# Designing a minibinder against an ASCH domain protein

The target was an ASCH domain-containing protein from Eubacteriales, and the sequence used may represent just one of its domains.

Target sequence: MILFKPEHVEPILSGCKTQTRRLGKKRWKVGSVHQCRLSYRMEPFAYVRVTAVRRERLGNITDDDARREGYLSVEAYREAFERIYGFWDPDVDVWVVDFELVRQS

The starting design was an 82-residue helical minibinder.

Starting sequence: DENLEHMADLIYYALDKFPDDPDKQEKYAIKVVKRYSKSYDKEDIKLAIEVLEEELGSEPEEKRKKYKKLFKKLKKFVESLK

Here is the predicted structure of the unmutated complex.
Amino acid sequence: MILFKPEHVEPILSGCKTQTRRLGKKRWKVGSVHQCRLSYRMEPFAYVRVTAVRRERLGNITDDDARREGYLSVEAYREAFERIYGFWDPDVDVWVVDFELVRQS
Amino acid sequence: DENLEHMADLIYYALDKFPDDPDKQEKYAIKVVKRYSKSYDKEDIKLAIEVLEEELGSEPEEKRKKYKKLFKKLKKFVESLK
Repeated sequence: MILFKPEHVEPILSGCKTQTRRLGKKRWKVGSVHQCRLSYRMEPFAYVRVTAVRRERLGNITDDDARREGYLSVEAYREAFERIYGFWDPDVDVWVVDFELVRQS
Repeated sequence: DENLEHMADLIYYALDKFPDDPDKQEKYAIKVVKRYSKSYDKEDIKLAIEVLEEELGSEPEEKRKKYKKLFKKLKKFVESLK
């Protein structure tokens, strides 16, 4: 299971958002399929297959990466990251999860 | 606009950042839970903490014992929320 913000639902369903960066523990592995939910209690709005997992320095994010995250630029992503986590430190490492939308029924 | 998976990420980040300082881990984790409690029901926060505790079950026994004490304190703190 992967939780997403409401603003990411449409980008995920359209295939525009294919990446997420997460602090902390590696939670997902390549090849696994996960429910996408807004909360632990809500039904999934989509299913995704993890296509890559890698460790990157947060500050190495590019504008192309930011667009895959569903943001217009690195600056927009940085502002969102700060609001989400409460800080921005370009030297911390994050897990970068690449994924693709899968059809479920 | 935040989700509870990000709360769990921050709690785990504190464990990794202060690996041998349980007081700093606790202070940081409580501050994180307080922040998210402004936007989420305490039952959802409790569930997120339980999910994170289960995810840490793969850690070495000595770390699991230390984390179990922290999670007991976090759950008690969540019960005190409105």

The site took in the target's N-terminal residues, the stretch from Arg22 to Trp28, a loop carrying Tyr40 and Arg41, and the region from Arg83 to Phe87. The binder met it mainly through its N-terminus and first helix, with further contacts from the second and third helices.

All structures and binding changes here were computed, with a structure prediction model judging each interface, and none was measured. Each variant was built from and compared with the working design, the best one up to that point.

## 1. H6L

With H6L in the first helix, the variant was expected to be a much weaker binder. The histidine had rested against the target's Ile84 and Tyr85, but with leucine the model could not place the binder reliably. A flat, polar ring may have suited this spot better than a branched hydrocarbon.

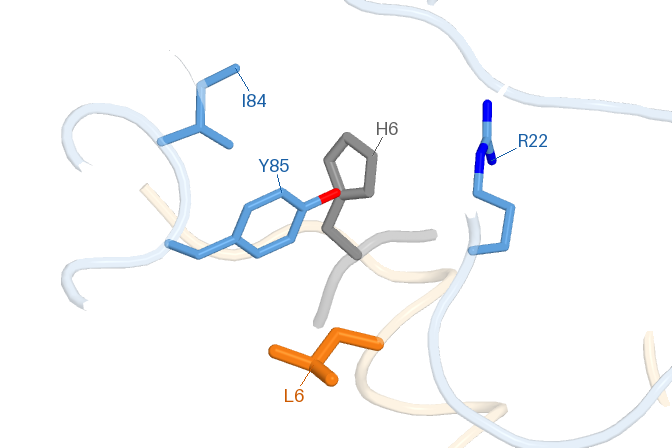
H6L near the target's Arg22, Ile84 and Tyr85, with the old side chain gray, the new one orange and target residues blue. The close-ups each come from a single predicted structure, whose polar contacts are dashed; the text follows the consensus of the predictions, so the two can differ.

## 2. L10N, Y28N, L56K

Together, L10N, Y28N and L56K made binding far less likely, by the model. The binder's Leu10 had lain against the target's Tyr85, while its Tyr28 and Leu56 only grazed the target's Phe87 and Lys25. No dependable arrangement emerged. All three mutations removed hydrophobic surface, and none could be singled out.

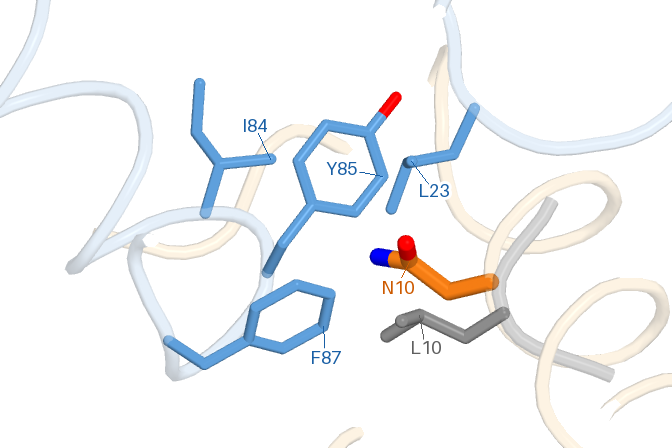
L10N, overlaid on the earlier design's pose, with the target's Leu23, Ile84, Tyr85 and Phe87.

## 3. N3Y, L47E, E55D

A weaker binder was expected from N3Y, L47E and E55D. In the working design, Asn3 hydrogen-bonded to the backbone of the target's Leu3, Leu47 touched the target's Tyr40, and Glu55 formed a salt bridge with the target's Arg27. The variant's placement was uncertain, so it was unclear which of these interactions mattered.

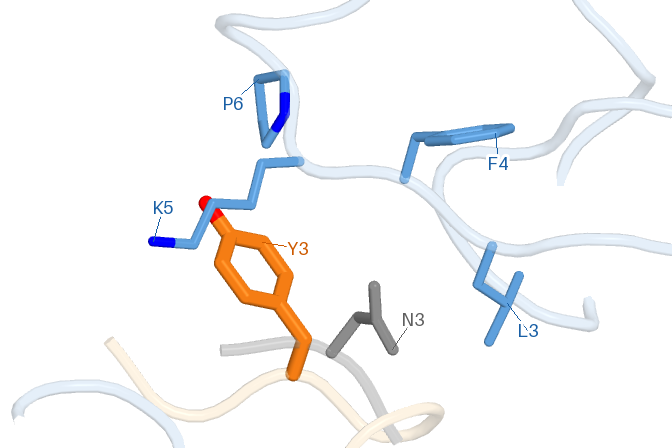
N3Y beside the target's Leu3, Phe4, Lys5 and Pro6.

## 4. H6L, Y12D, E55W

The combination of H6L, Y12D and E55W was far less likely to bind, by the model, which again found no trustworthy complex. It removed the binder's Tyr12 ring from the target's Gly24 and Lys25, along with the charge that paired with the target's Arg27. H6L alone had done similar damage, so little could be learned about the other mutations.

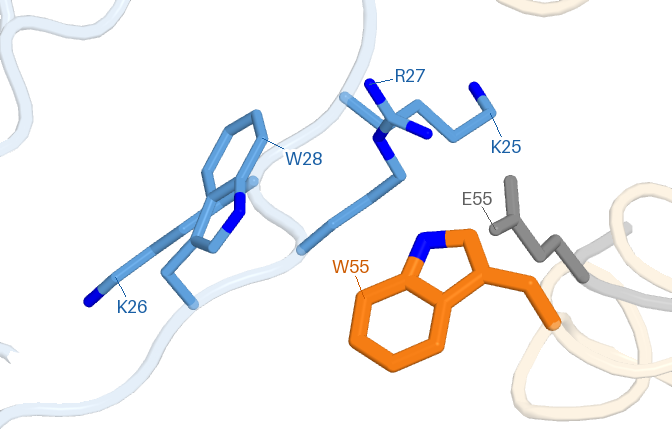
E55W with the target's Lys25, Lys26, Arg27 and Trp28.

## 5. E5Q

E5Q, in the first helix, was expected to give a much stronger binder and became the working design. Glutamate had formed a salt bridge with the target's Arg22 and a hydrogen bond to its Leu3 backbone. Glutamine hydrogen-bonded to both, added a bond to the target's Met1 backbone, and touched its Trp28.

An amide can donate as well as accept hydrogen bonds, whereas a charged carboxylate only accepts them. That probably suited a spot lined with backbone groups, even at the cost of a salt bridge.

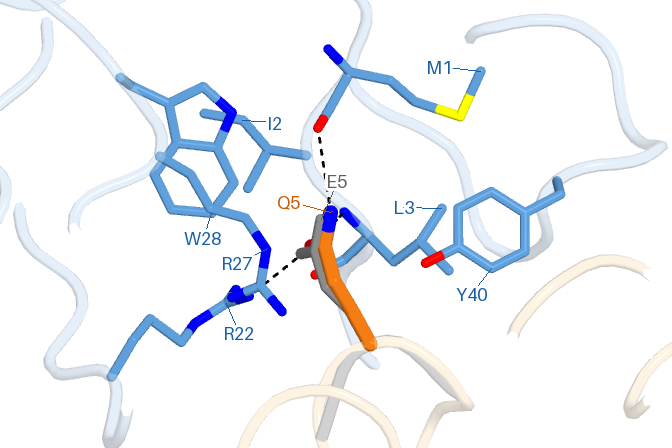
E5Q among the target's Met1, Ile2, Leu3, Arg22, Arg27, Trp28 and Tyr40.

## 6. L10M

L10M lowered the modelled likelihood of binding. Methionine met the target's Tyr85 as leucine had, but the binder's Asp9 stopped leaning on that ring and its His6 gained a hydrogen bond to it. These shifts offered no clear explanation, although leucine's compact shape may have fitted better.

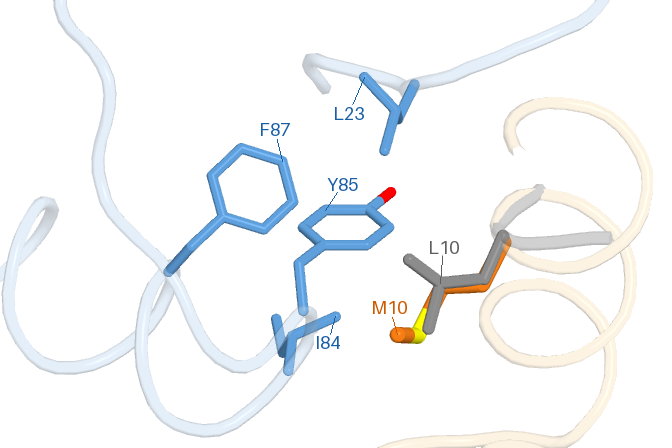
L10M with the target's Leu23, Ile84, Tyr85 and Phe87.

## 7. D1E, L10F, Y12F

The variant carrying D1E, L10F and Y12F was expected to be a much weaker binder. Its first residue still only brushed the target's Lys5 and Glu7. The binder's Phe10 extended its contacts to the target's Phe87, and its Phe12 to the target's Arg27. The added contacts did not account for the decline.

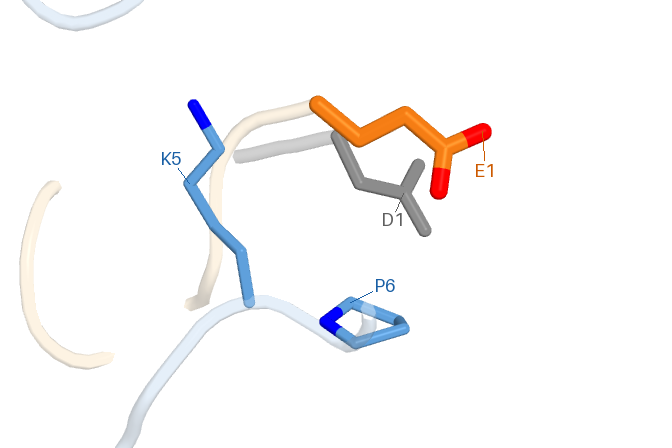
D1E near the target's Lys5 and Pro6.

## 8. L10I, E43K, E55R

With L10I, E43K and E55R, binding became far less likely, by the model, and the binder had no reliable position. The working design's Glu43 backbone had bonded to the target's Arg41, and its Glu55 had paired with the target's Arg27. Positive charges beside those arginines could have been repelled, though the reshaped side chain facing the target's Tyr85 may also have contributed.

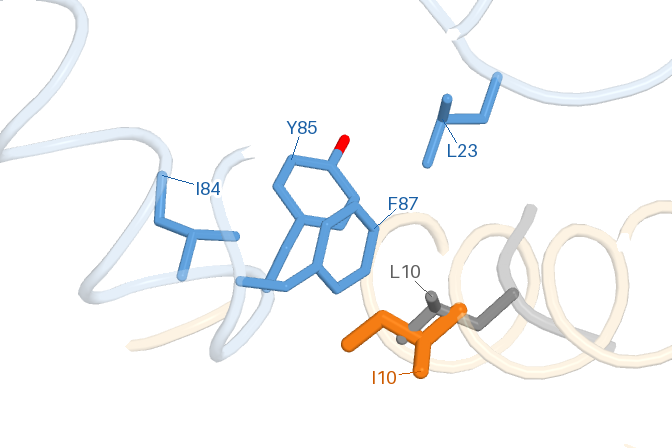
L10I beside the target's Leu23, Ile84, Tyr85 and Phe87.

## 9. L10W

L10W alone was expected to produce a much weaker binder. Tryptophan kept the contact with the target's Tyr85 and reached its Phe87. Elsewhere, the target's Arg41 traded a bond to the binder's Glu43 backbone for a salt bridge with the binder's Asp41. Read alongside L10M, this suggested that position 10 needed a particular fit more than extra hydrophobic surface.

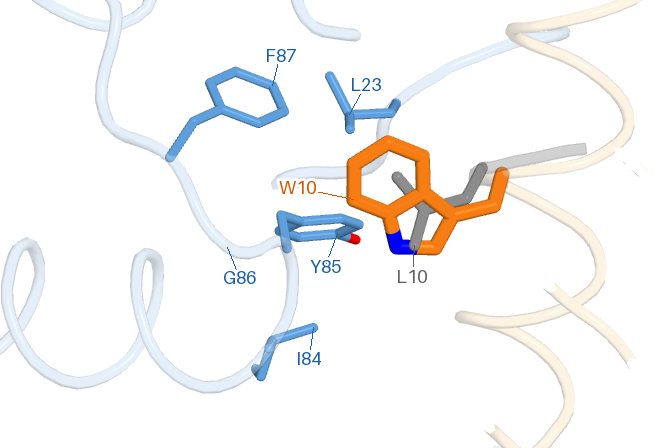
L10W with the target's Leu23, Ile84, Tyr85, Gly86 and Phe87.

## 10. E61K

E61K left the modelled likelihood of binding about the same, and it was not kept. Neither side chain at this fourth-helix position made lasting contact with the target, which probably explained why reversing the charge mattered so little.

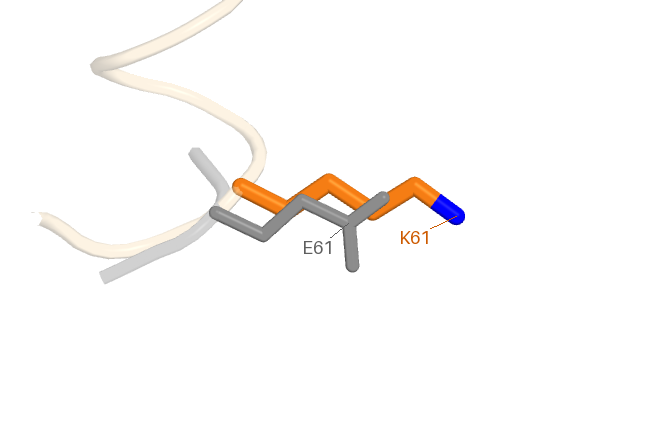
E61K, with no target residue close enough to be drawn.

## 11. R35I, E43A, A48G

A much weaker binder was expected from R35I, E43A and A48G. The binder's Arg35 had hydrogen-bonded to the backbone of the target's Arg83 and Ile84, which isoleucine's side chain could not do. Positions 43 and 48 were left just skimming the target's Arg41 and Tyr40. Glycine can also loosen a helix, so several causes were plausible.

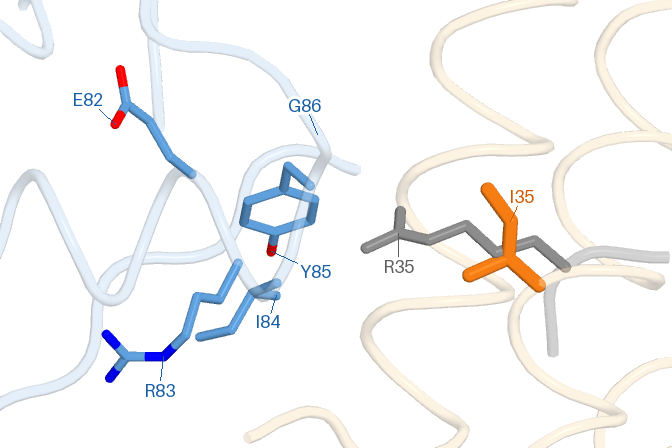
R35I beside the target's Glu82, Arg83, Ile84, Tyr85 and Gly86.

## 12. E55Q

E55Q, in the third helix, made the design less likely to bind, by the model. The salt bridge to the target's Arg27 gave way to a glancing contact, and that helix also lost contacts with the target's Tyr40 and Arg41. The same substitution had helped at position 5, but here the negative charge appeared to be useful.

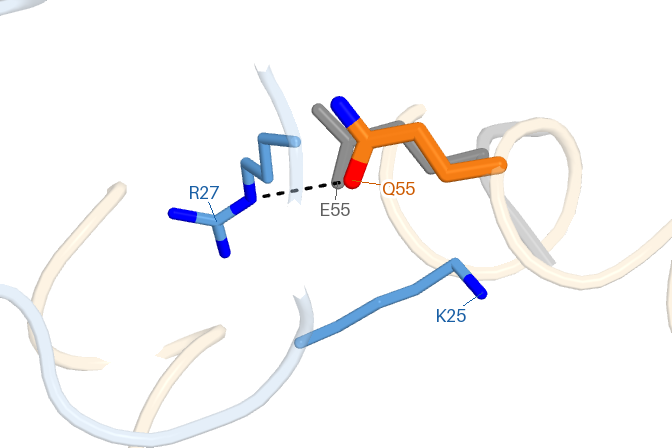
E55Q with the target's Lys25 and Arg27.

## 13. D1S, A8E, Y12S

D1S, A8E and Y12S were together expected to make a stronger binder, and all three entered the working design. Where alanine had hardly reached the target's Arg27, the binder's Glu8 formed a salt bridge with it and hydrogen-bonded to the target's Tyr40. The binder's Ser12 replaced a ring resting on the target's Lys25 with a hydrogen bond to that residue's backbone. Its Ser1 made only light contacts but removed a negative charge near the target's Glu7. Any of these could have helped.

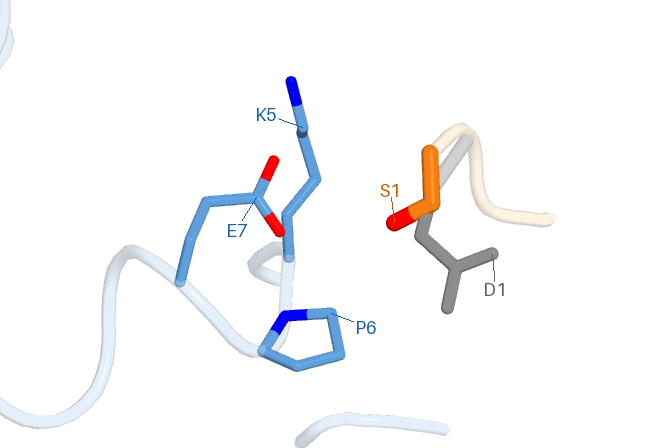
D1S near the target's Lys5, Pro6 and Glu7.

## 14. A48V

The model rated A48V as less likely to bind. Like alanine, valine only grazed the target's Tyr40, but the binder's Glu8 and Val51 lost close contact with that ring while its Leu4 gained it. The extra bulk may have disturbed the fit of neighboring side chains.

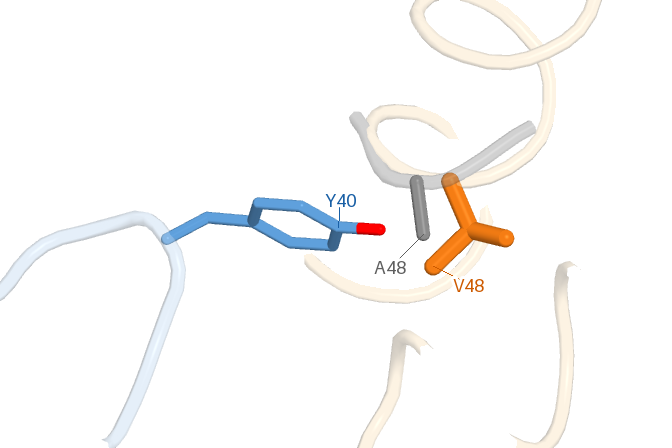
A48V next to the target's Tyr40.

## 15. S1K, E8P, E55F

With S1K, E8P and E55F, the design was expected to be a much weaker binder. The binder's Lys1 made no lasting contact, while its Phe55 spread across the target's Met1, Arg27, Trp28 and His34. Positions 8 and 55 both lost their salt bridges to the target's Arg27, and proline may also have distorted the first helix.

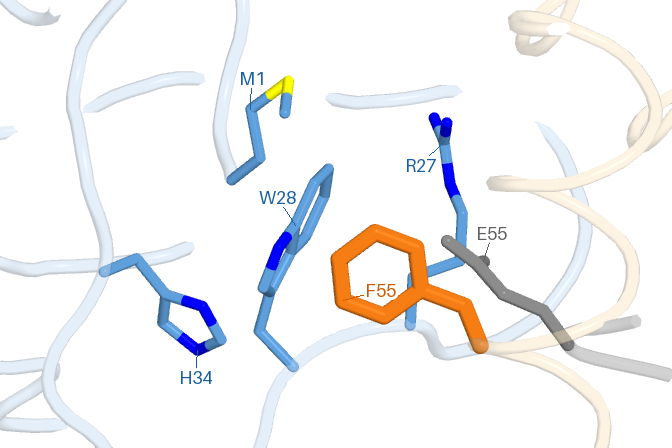
E55F among the target's Met1, Arg27, Trp28 and His34.

## 16. S1H, Q5W, H6I

Combining S1H, Q5W and H6I made binding far less likely, by the model. The binder's His1 gained a backbone hydrogen bond to the target's Lys5, and its Ile6 still touched the target's Ile84 and Tyr85. Tryptophan made broad contact but lost glutamine's hydrogen bonds to the target's Met1, Leu3 and Arg22. That loss was a plausible cause, though removing the binder's His6 had also been costly before.

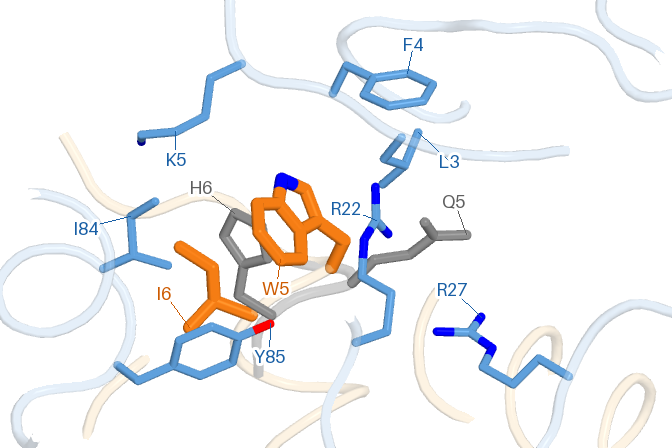
Q5W and H6I with the target's Leu3, Phe4, Lys5, Arg22, Arg27, Ile84 and Tyr85.

## 17. E2G

E2G, in the N-terminal loop, was expected to give a stronger binder and was kept. Glutamate had only brushed the target's Arg83 and Ile84, whereas glycine bonded backbone to backbone with Ile84. The binder's Ser1 backbone gained hydrogen bonds to the target's Lys5 and Arg83, although its Arg35 lost the bond to Ile84. Glycine's small size and flexibility probably let the loop settle closer.

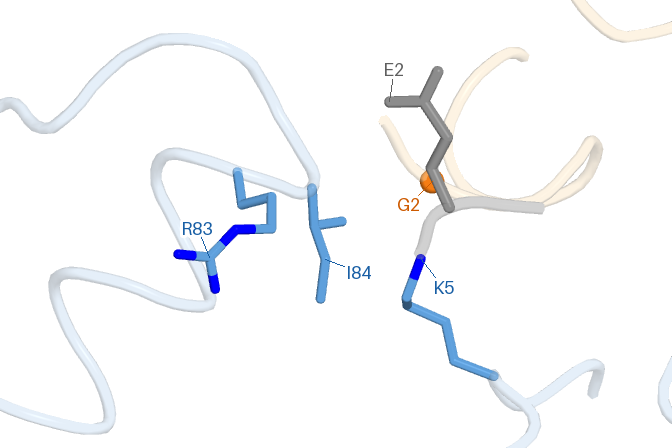
E2G with the target's Lys5, Arg83 and Ile84.

## The final design

The best design carried D1S, E2G, E5Q, A8E and Y12S. It had a confidently modelled interface and was expected to be a much stronger binder than the starting design.

Final sequence: SGNLQHMEDLISYALDKFPDDPDKQEKYAIKVVKRYSKSYDKEDIKLAIEVLEEELGSEPEEKRKKYKKLFKKLKKFVESLK

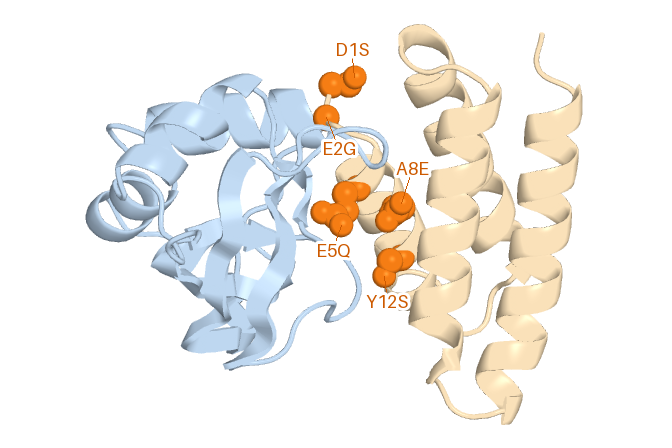
The final complex, with the target pale blue, the binder pale orange and side chains that differ from the start shown as orange spheres.

## What this target wants from a binder

The predictions favored a first helix anchored by well-placed polar groups. The clearest preference was for glutamine at binder position 5, bonding to the target's N-terminal backbone and Arg22. Glycine at position 2 was favored for backbone pairing with the target's Ile84. Against the target's Ile84 and Tyr85 patch, histidine at position 6 and leucine at position 10 outperformed every replacement tried.

Acidic side chains at binder positions 8, 9 and 55 surrounded the target's Arg27, though only position 55 was tested alone. Serines at positions 1 and 12 were favored as a set with the binder's Glu8. Its Arg35 and Tyr36 bonded to the target's backbone at Tyr85 and Ile84, and its third helix met the target's Tyr40 and Arg41.

The predictions argued against enlarging binder positions 10 or 48 and against removing the charge at position 55. Variants that added contacts through bulky aromatic residues repeatedly fared worse, so a larger contact surface was a poor guide to predicted binding.